# A nanobody against the helical face of a YpoC-like domain

A binder at this site must cover aromatic and aliphatic side chains while accommodating the polar and charged groups among them. The target, a YpoC-like domain-containing protein from Bacillales, presents both kinds on its helices and adjoining loops, so shape and polarity have to be matched together.

Target sequence: MPIDGKRFDKEALSPYFTDWETKRETIEALYAQKDKRAAEKMRDAVEMYERLLELGGVETDVRSGREVYRLSPLNGDERLEFVKAKLTSHYAYVQLDALFGEMKKKAARLAVRLK

Starting nanobody (VHH) sequence: QVQLQESGGGLVQAGGSLRLSCAVSGSIFTLLAMDWYRQAPGKQRELVASLTPFGSTNYADSVKGRFTITRDNAKNTVYLQMNSLKPEDTAVYYCHALDVDDGFDGEEYDYWGQGTQVTVSS

The predicted pose of the binder on its target:
């Protein structure tokens, strides 16, 4: 469901954030056990994160003039690249969890601004 | 060639504070992901705190809200600030690093310090 520039439906995103919270403790435990399934579950979580970026829509960045995802955290592209490159490492989980948390805060802020 | 040297351990009363330091040499510090681990007598080594090169952090539930991991890139040093210490925090604390620019050849180049003893008395 597309979100236009005048409105932002935070409720459409809530199931994705809830799903991450449900899965994150399992993923953390898998890394602690050095279980290879951690990387597979992290790959699925990255896909979910990317869907959230799309659902949040885009805006024109005033400084660069480029189109950017409205929900992307600061340095989000570089940080996500790190996650994808290090899926076998618990550091990927630490980074992705931070990205989800920052995105959730941005979504809340955007919902208030566009009400 | 990468060396990690912990310091700042010691004896402290319950409720007190300590700051551990981990000095890093022999690598580009800003490219390292850093952890603190601890190992109490008769127990397995457990992860306490993690820090990515981008500043993202995570903590074990047992220390969340009491411990803070930070880095000082100018001093090539990682810190663990430990507040509201409990006897259960008594352990040898180890600094651990992973170089995030390592190749994808399947070899993991991680580094460990020698450890520093923290003892929390009742």
């Amino acid at each position: 469901m597309p979100i236009d520039g005048k409105r932002f439906d935070k409720e459409a995103l809530s199931p994705y954030f809830t799903d991450w919270e449900t899965k994150r403790e399992t993923i953390e435990a898998l890394y602690a056990q050095k279980d290879k399934r951690a990387a597979e579950k992290m790959r699925d979580a990255v896909e979910m994160y990317e869907r959230l970026l799309e659902l949040g829509g885009v805006e024109t960045d005033v400084r660069s003039g480029r189109e950017v995802y409205r929900l992307s955290p600061l340095n989000g592209d570089e940080r996500l690249e790190f996650v994808k490159a290090k899926l076998t490492s618990h550091y990927a989980y630490v980074q992705l969890d931070a990205l989800f948390g920052e995105m959730k805060k941005k979504a809340a802020r955007l919902a208030v601004r566009l009400k | 060639q990468v060396q990690l040297q912990e310091s700042g351990g010691g004896l402290v009363q319950a409720g007190g504070s300590l700051r551990l330091s981990c000095a890093v040499s022999g690598s580009i510090f800003t490219l390292l992901a850093m952890d603190w681990y601890r190992q109490a007598p008769g127990k397995q080594r457990e992860l306490v705190a993690s820090l990515t090169p981008f500043g993202s952090t995570n903590y074990a539930d047992s220390v969340k809200g009491r411990f803070t991991i930070t880095r000082d890139n100018a001093k090539n040093t990682v810190y663990l600030q430990m507040n509201s210490l409990k006897p259960e925090d008594t352990a040898v604390y180890y600094c651990h690093a992973l170089d995030v620019d390592d190749g994808f050849d399947g070899e993991e180049y991680d580094y460990w310090g020698q450890g520093t003893q923290v003892t929390v008395s009742s």

Residues are numbered sequentially along each chain, not by an antibody scheme. Every structure and binding effect described here is inferred by computation, and none has been observed experimentally.

In the starting model, the binder's CDR1 meets target H90 and Y91, CDR2 lies against F82, V94 and Q95, and CDR3 reaches F82, K86 and Y91. Each trial makes substitutions in the incumbent, the best design so far.

## CDR2 and the helical surface

In trial 1, S50->D is predicted to make the nanobody bind far more loosely. The binder's S50, in CDR2, only grazes target H90 and V94, and with aspartate the model finds no reliable binding arrangement. A larger, charged group may be hard to fit and keep hydrated there. The starting design remains the incumbent.

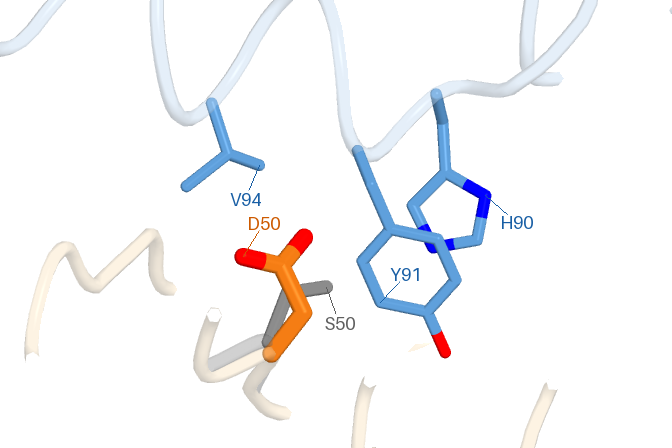
S50->D laid onto the earlier pose, with the old side chain gray, the new one orange and target H90, Y91 and V94 blue. Dashes in these pictures mark polar contacts in a single prediction; a bond that most other predictions lack is treated as absent in the text.

For binding to the target, T52->S in trial 2 is computed to be very harmful. T52 of CDR2 rests against target V94 and Q95 and hydrogen-bonds to Q95, whereas the serine variant has no dependable pose. Serine keeps the hydroxyl, so the missing methyl group probably matters, either for packing or for orienting that hydroxyl. Threonine stays.

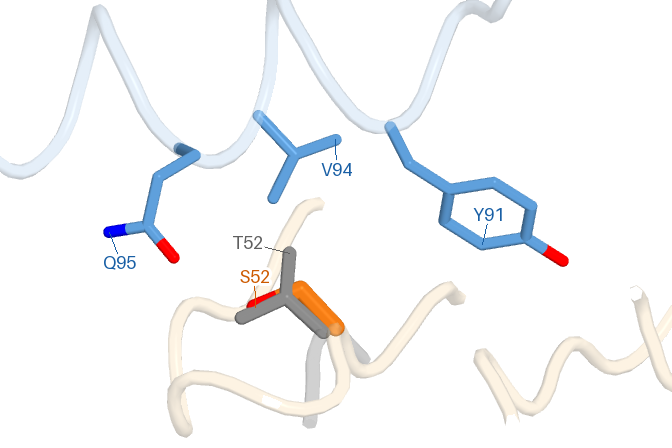
T52->S laid onto the earlier pose, beside target Y91, V94 and Q95.

Trial 3, S50->L, falls far short of the incumbent in predicted binding. The light contact with target H90 and V94 gives way to an uncertain placement of the whole binder. Since neutral leucine fares like aspartate, limited room is a likelier explanation than charge alone. Serine is kept.

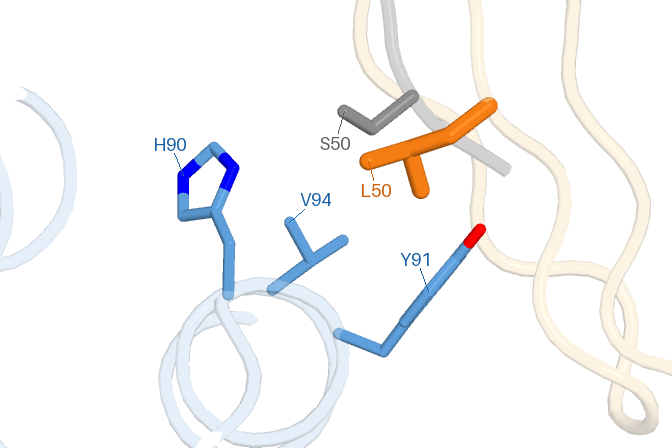
S50->L near target H90, Y91 and V94.

In trial 4, T52->V + D102->I seems to diminish predicted affinity sharply and is set aside. Valine keeps threonine's branched shape but cannot hydrogen-bond to target Q95, while isoleucine replaces a CDR3 aspartate that only brushes target K86. No convincing complex emerges, and the loss cannot be assigned to either substitution.

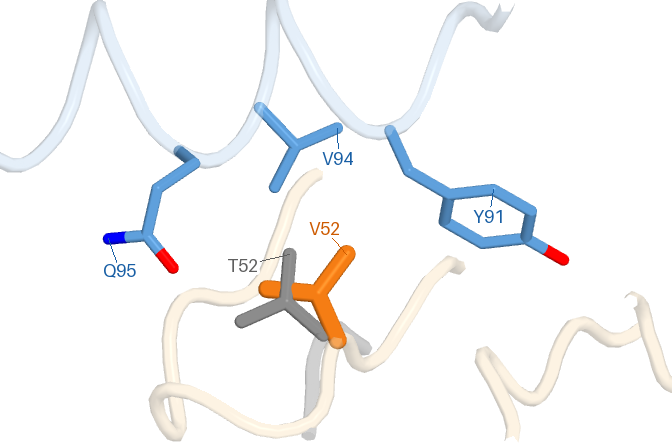
T52->V laid onto the earlier pose, beside target Y91, V94 and Q95.

With S50->N + F54->V, trial 5 is expected to bind much more loosely. Asparagine again enlarges binder position 50. Valine removes the CDR2 ring that lies across target E78, R79, F82 and Q95. Either could account for the lack of a settled pose, and neither is retained.

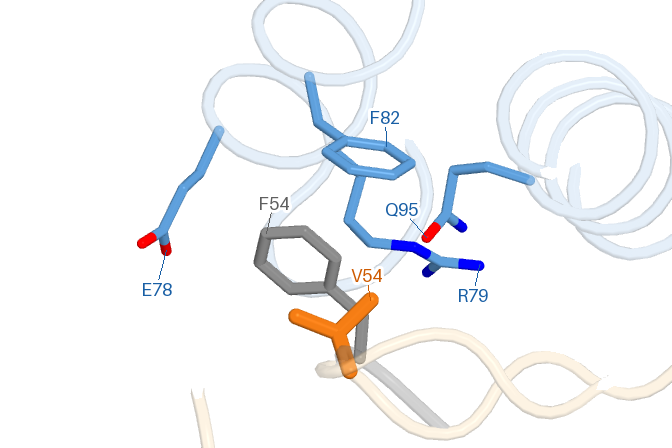
F54->V laid onto the earlier pose, among target E78, R79, F82 and Q95.

T52->N + F104->M, in trial 6, is strongly detrimental to modelled binding and is dropped. Asparagine can form hydrogen bonds, but lacks the branched shape that threonine sets against target V94 and Q95. The binder's F104, in CDR3, has no persistent target contact, though it could support its own loop. The variant cannot be placed reliably, and the two effects remain entangled.

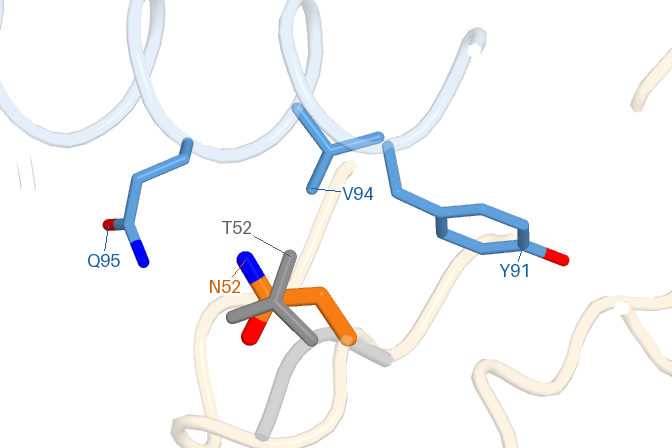
T52->N beside target Y91, V94 and Q95.

Trial 7, F54->N, greatly underperforms the incumbent in the calculations, so phenylalanine stays. Its ring covers target F82 and the neighboring E78, R79 and Q95, while asparagine yields no trustworthy pose. Polar residues also have hydrocarbon stems, and a broad ring probably covers these better than a small amide can.

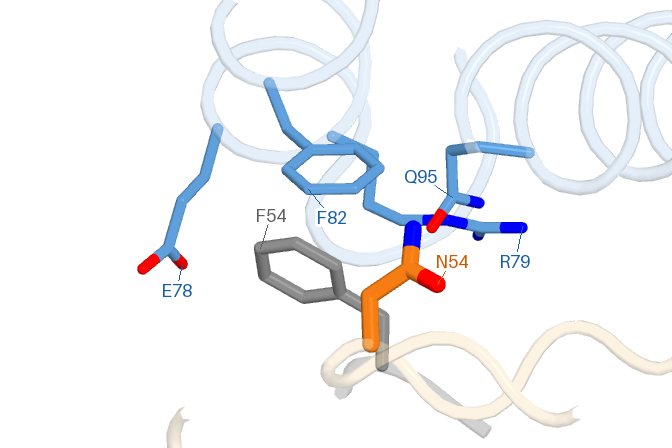
F54->N laid onto the earlier pose, among target E78, R79, F82 and Q95.

## The loops around target F82, K86 and Y91

In trial 8, A33->I appears to cut predicted affinity severely and is not kept. The binder's A33, in CDR1, sets its methyl group against target Y91. With isoleucine, no well-defined complex forms in the model, suggesting that a branched side chain crowds the tyrosine.

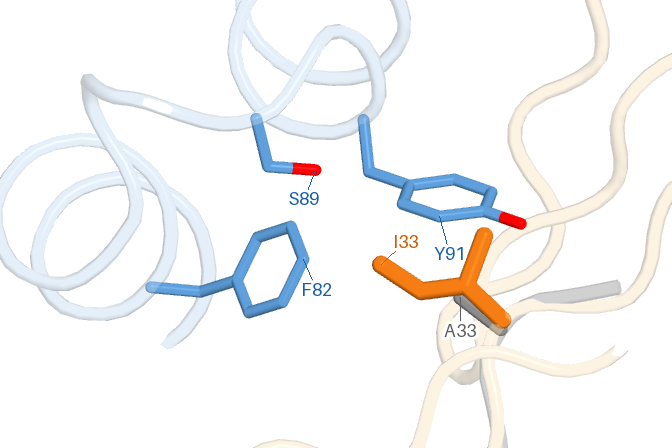
A33->I laid onto the earlier pose, near target F82, S89 and Y91.

The trial 9 pair, P53->F + D110->N, is predicted to loosen binding, and the incumbent stands. P53 of CDR2 lies against target F82, while D110 of CDR3 makes no lasting target contact. The variant's pose is unresolved. Exchanging a compact, loop-restraining proline for a large ring could be responsible, but the trial does not isolate it.

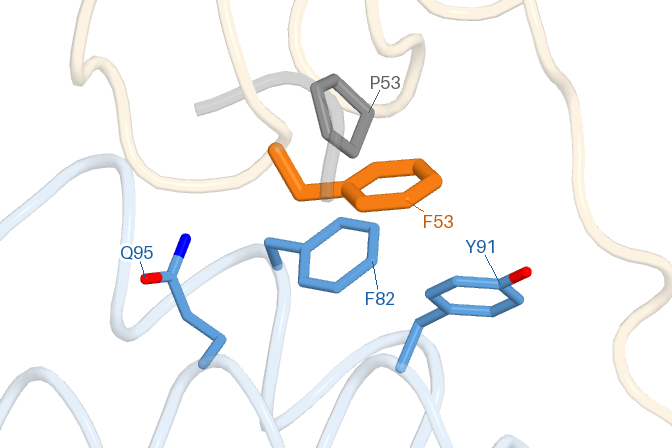
P53->F near target F82, Y91 and Q95.

For modelled binding, A33->M in trial 10 is highly damaging, and alanine remains. Its close contact with target Y91 is again replaced by an uncertain pose. Methionine is flexible and unbranched, so bulk itself seems to be the difficulty at binder position 33.

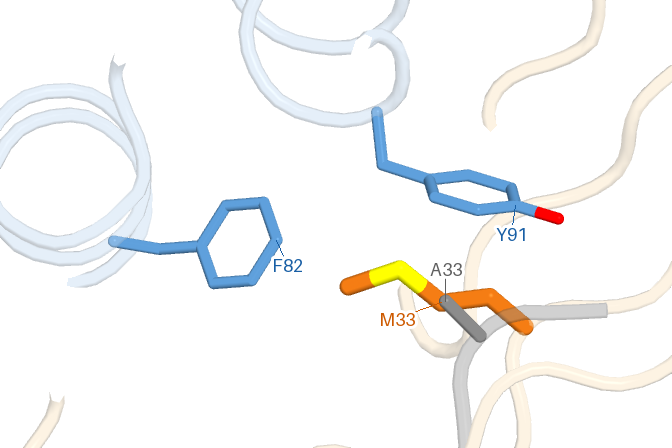
A33->M beside target F82 and Y91.

Trial 11, V100->D, far outperforms the incumbent in predicted binding and takes its place. V100 of CDR3 lies against target F82 and makes a backbone hydrogen bond to K86. Aspartate trades these for a salt bridge with K86, and this pairing of opposite charges plausibly drives the gain. Elsewhere, binder T52 now reaches target F82, the L98 backbone hydrogen-bonds to target Y91, and binder G103 forms a backbone-to-backbone hydrogen bond with target T88.

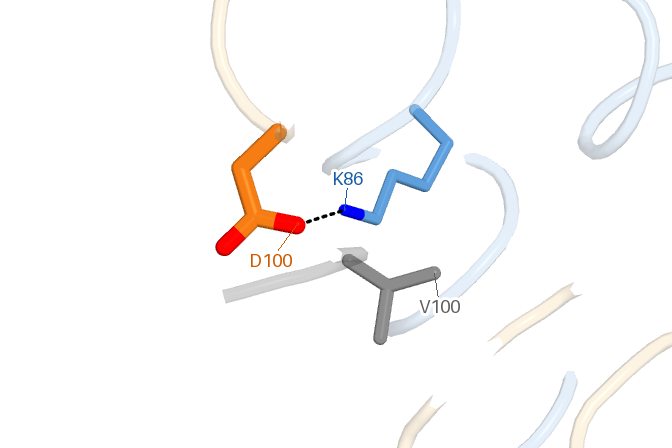
V100->D and target K86, with the old binder laid onto the new pose.

In trial 12, A33->G seems to enhance computed affinity and joins D100 in the incumbent. Alanine at this stage both touches target Y91 and hydrogen-bonds to it through the backbone, and glycine keeps only the hydrogen bond. Binder D35 gains packing against target H90, while binder T52, G103 and F104 lose their contacts with target F82, T88 and A39, respectively. The contacts alone do not explain the gain, but removing the methyl may let CDR1 settle more comfortably against Y91, in keeping with the results for larger residues.

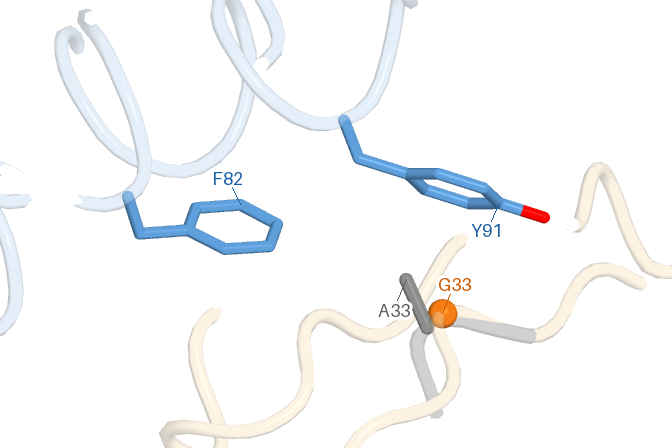
A33->G beside target F82 and Y91.

## CDR1 and CDR2 along the aromatic patch

With F54->V alone, in trial 13, the nanobody is predicted to bind far more loosely. Valine still touches target F82 and Q95 but no longer reaches E78 or R79. Binder N58 also loses its hydrogen bond to target E28, and D35 its packing against target H90. New hydrogen bonds from the binder's M34 backbone to Y91 and from S56 to R79, along with T52 packing on Y91, evidently do not compensate. As with asparagine, the smaller side chain seems unable to span the patch, and F54 is retained.

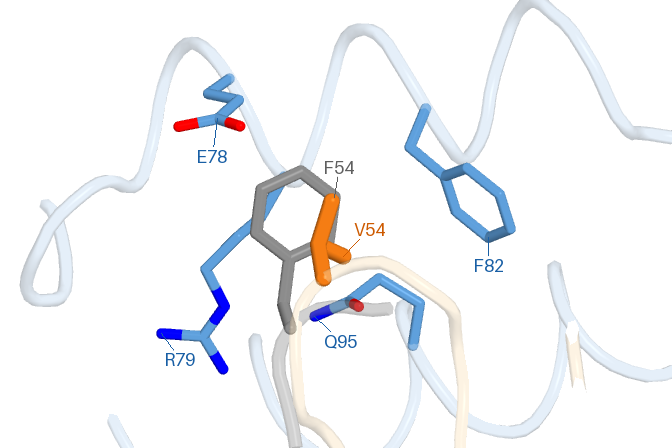
F54->V among target E78, R79, F82 and Q95.

L32->I + E108->S, in trial 14, is beneficial for predicted binding, and both substitutions enter the incumbent. L32 of CDR1 has no consistent target contact, whereas isoleucine nestles against target F82, K86 and Y91. Binder position 108, in CDR3, makes no stable contact as either glutamate or serine. The gain comes although binder D35 stops packing against target H90, and binder L98 loses its contact with S89 and its backbone hydrogen bond to Y91. Isoleucine's branching near the backbone may suit this hydrophobic niche, but an effect of removing the glutamate's charge cannot be excluded.

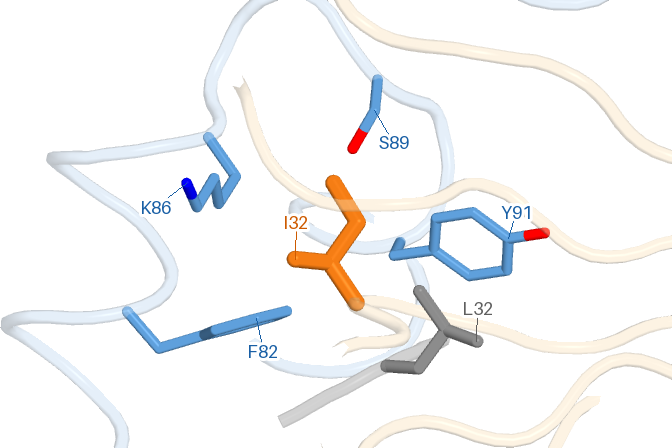
L32->I among target F82, K86, S89 and Y91.

Trial 15, S50->E, ranks far below the incumbent in computed binding and is discarded. Serine still just skims target H90 and V94, and glutamate leaves the complex without a credible pose. Every replacement tried here is larger than serine, which points to a confined space whatever the polarity.

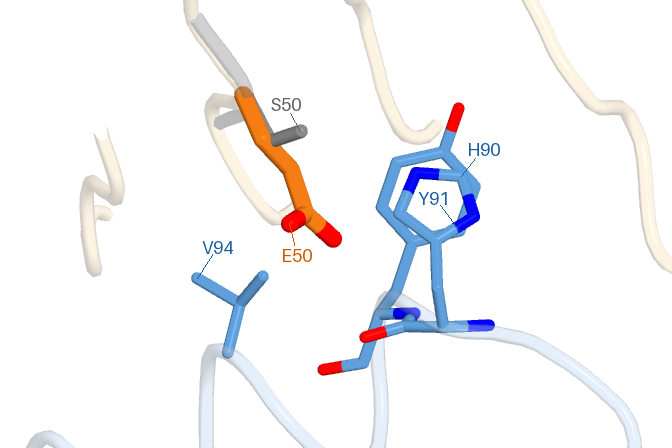
S50->E laid onto the earlier pose, near target H90, Y91 and V94.

In trial 16, G33->A appears to diminish predicted affinity, so glycine stays. Alanine restores packing against target Y91 but gives up the backbone hydrogen bond to it, and binder I32 loses touch with target K86. Other changes look favorable: binder T52 regains F82, L98 recovers its contacts with S89 and Y91, and the framework residue K64 no longer sits near the like-charged target R24. That they do not suffice suggests that the close fit of CDR1 matters more.

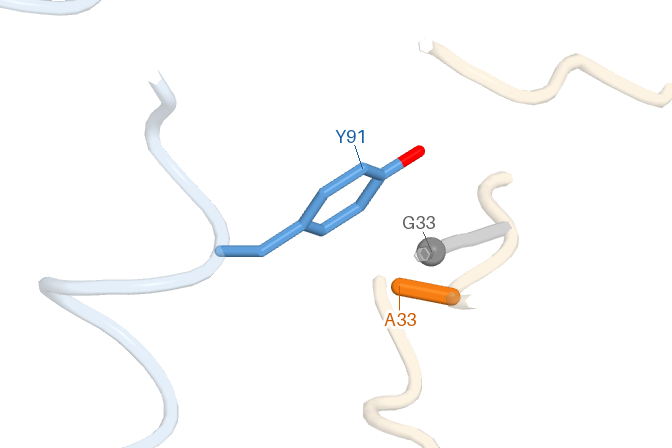
G33->A beside target Y91.

## What the target asks of a binder

The best design overall is that of trial 14, carrying L32->I + A33->G + V100->D + E108->S. It is predicted to bind far better than the starting nanobody, and its interface is modelled with confidence.

Final sequence: QVQLQESGGGLVQAGGSLRLSCAVSGSIFTLIGMDWYRQAPGKQRELVASLTPFGSTNYADSVKGRFTITRDNAKNTVYLQMNSLKPEDTAVYYCHALDDDDGFDGESYDYWGQGTQVTVSS

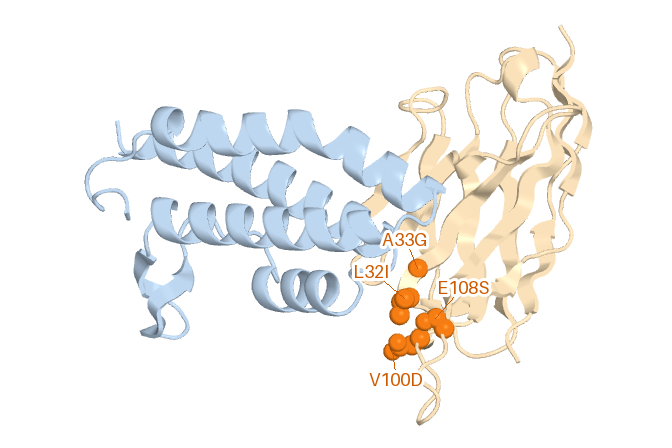
The final complex, with the target pale blue, the binder pale orange and the side chains that differ from the start as orange spheres.

The predictions favor an acidic side chain at binder position 100 to pair with target K86, and glycine at 33, whose backbone hydrogen-bonds to target Y91. Isoleucine at 32, tested only together with S108, fits against target F82, K86 and Y91. In CDR2 they favor a broad aromatic ring at 54, threonine's methyl and hydroxyl at 52 against target V94 and Q95, and a small serine at 50.

Binder P53 and L98 add packing against target F82 and Y91, respectively. Never varied, but present throughout the polar part of the final interface, are binder D35, hydrogen-bonded to H90 and Y91, S56 to Q95, and N58 to E28. The like-charge pairing of binder K64 with target R24 remains an untested liability.

The predictions disfavor added bulk at binder positions 33 and 50, a smaller side chain at 54, and trimming the threonine at 52.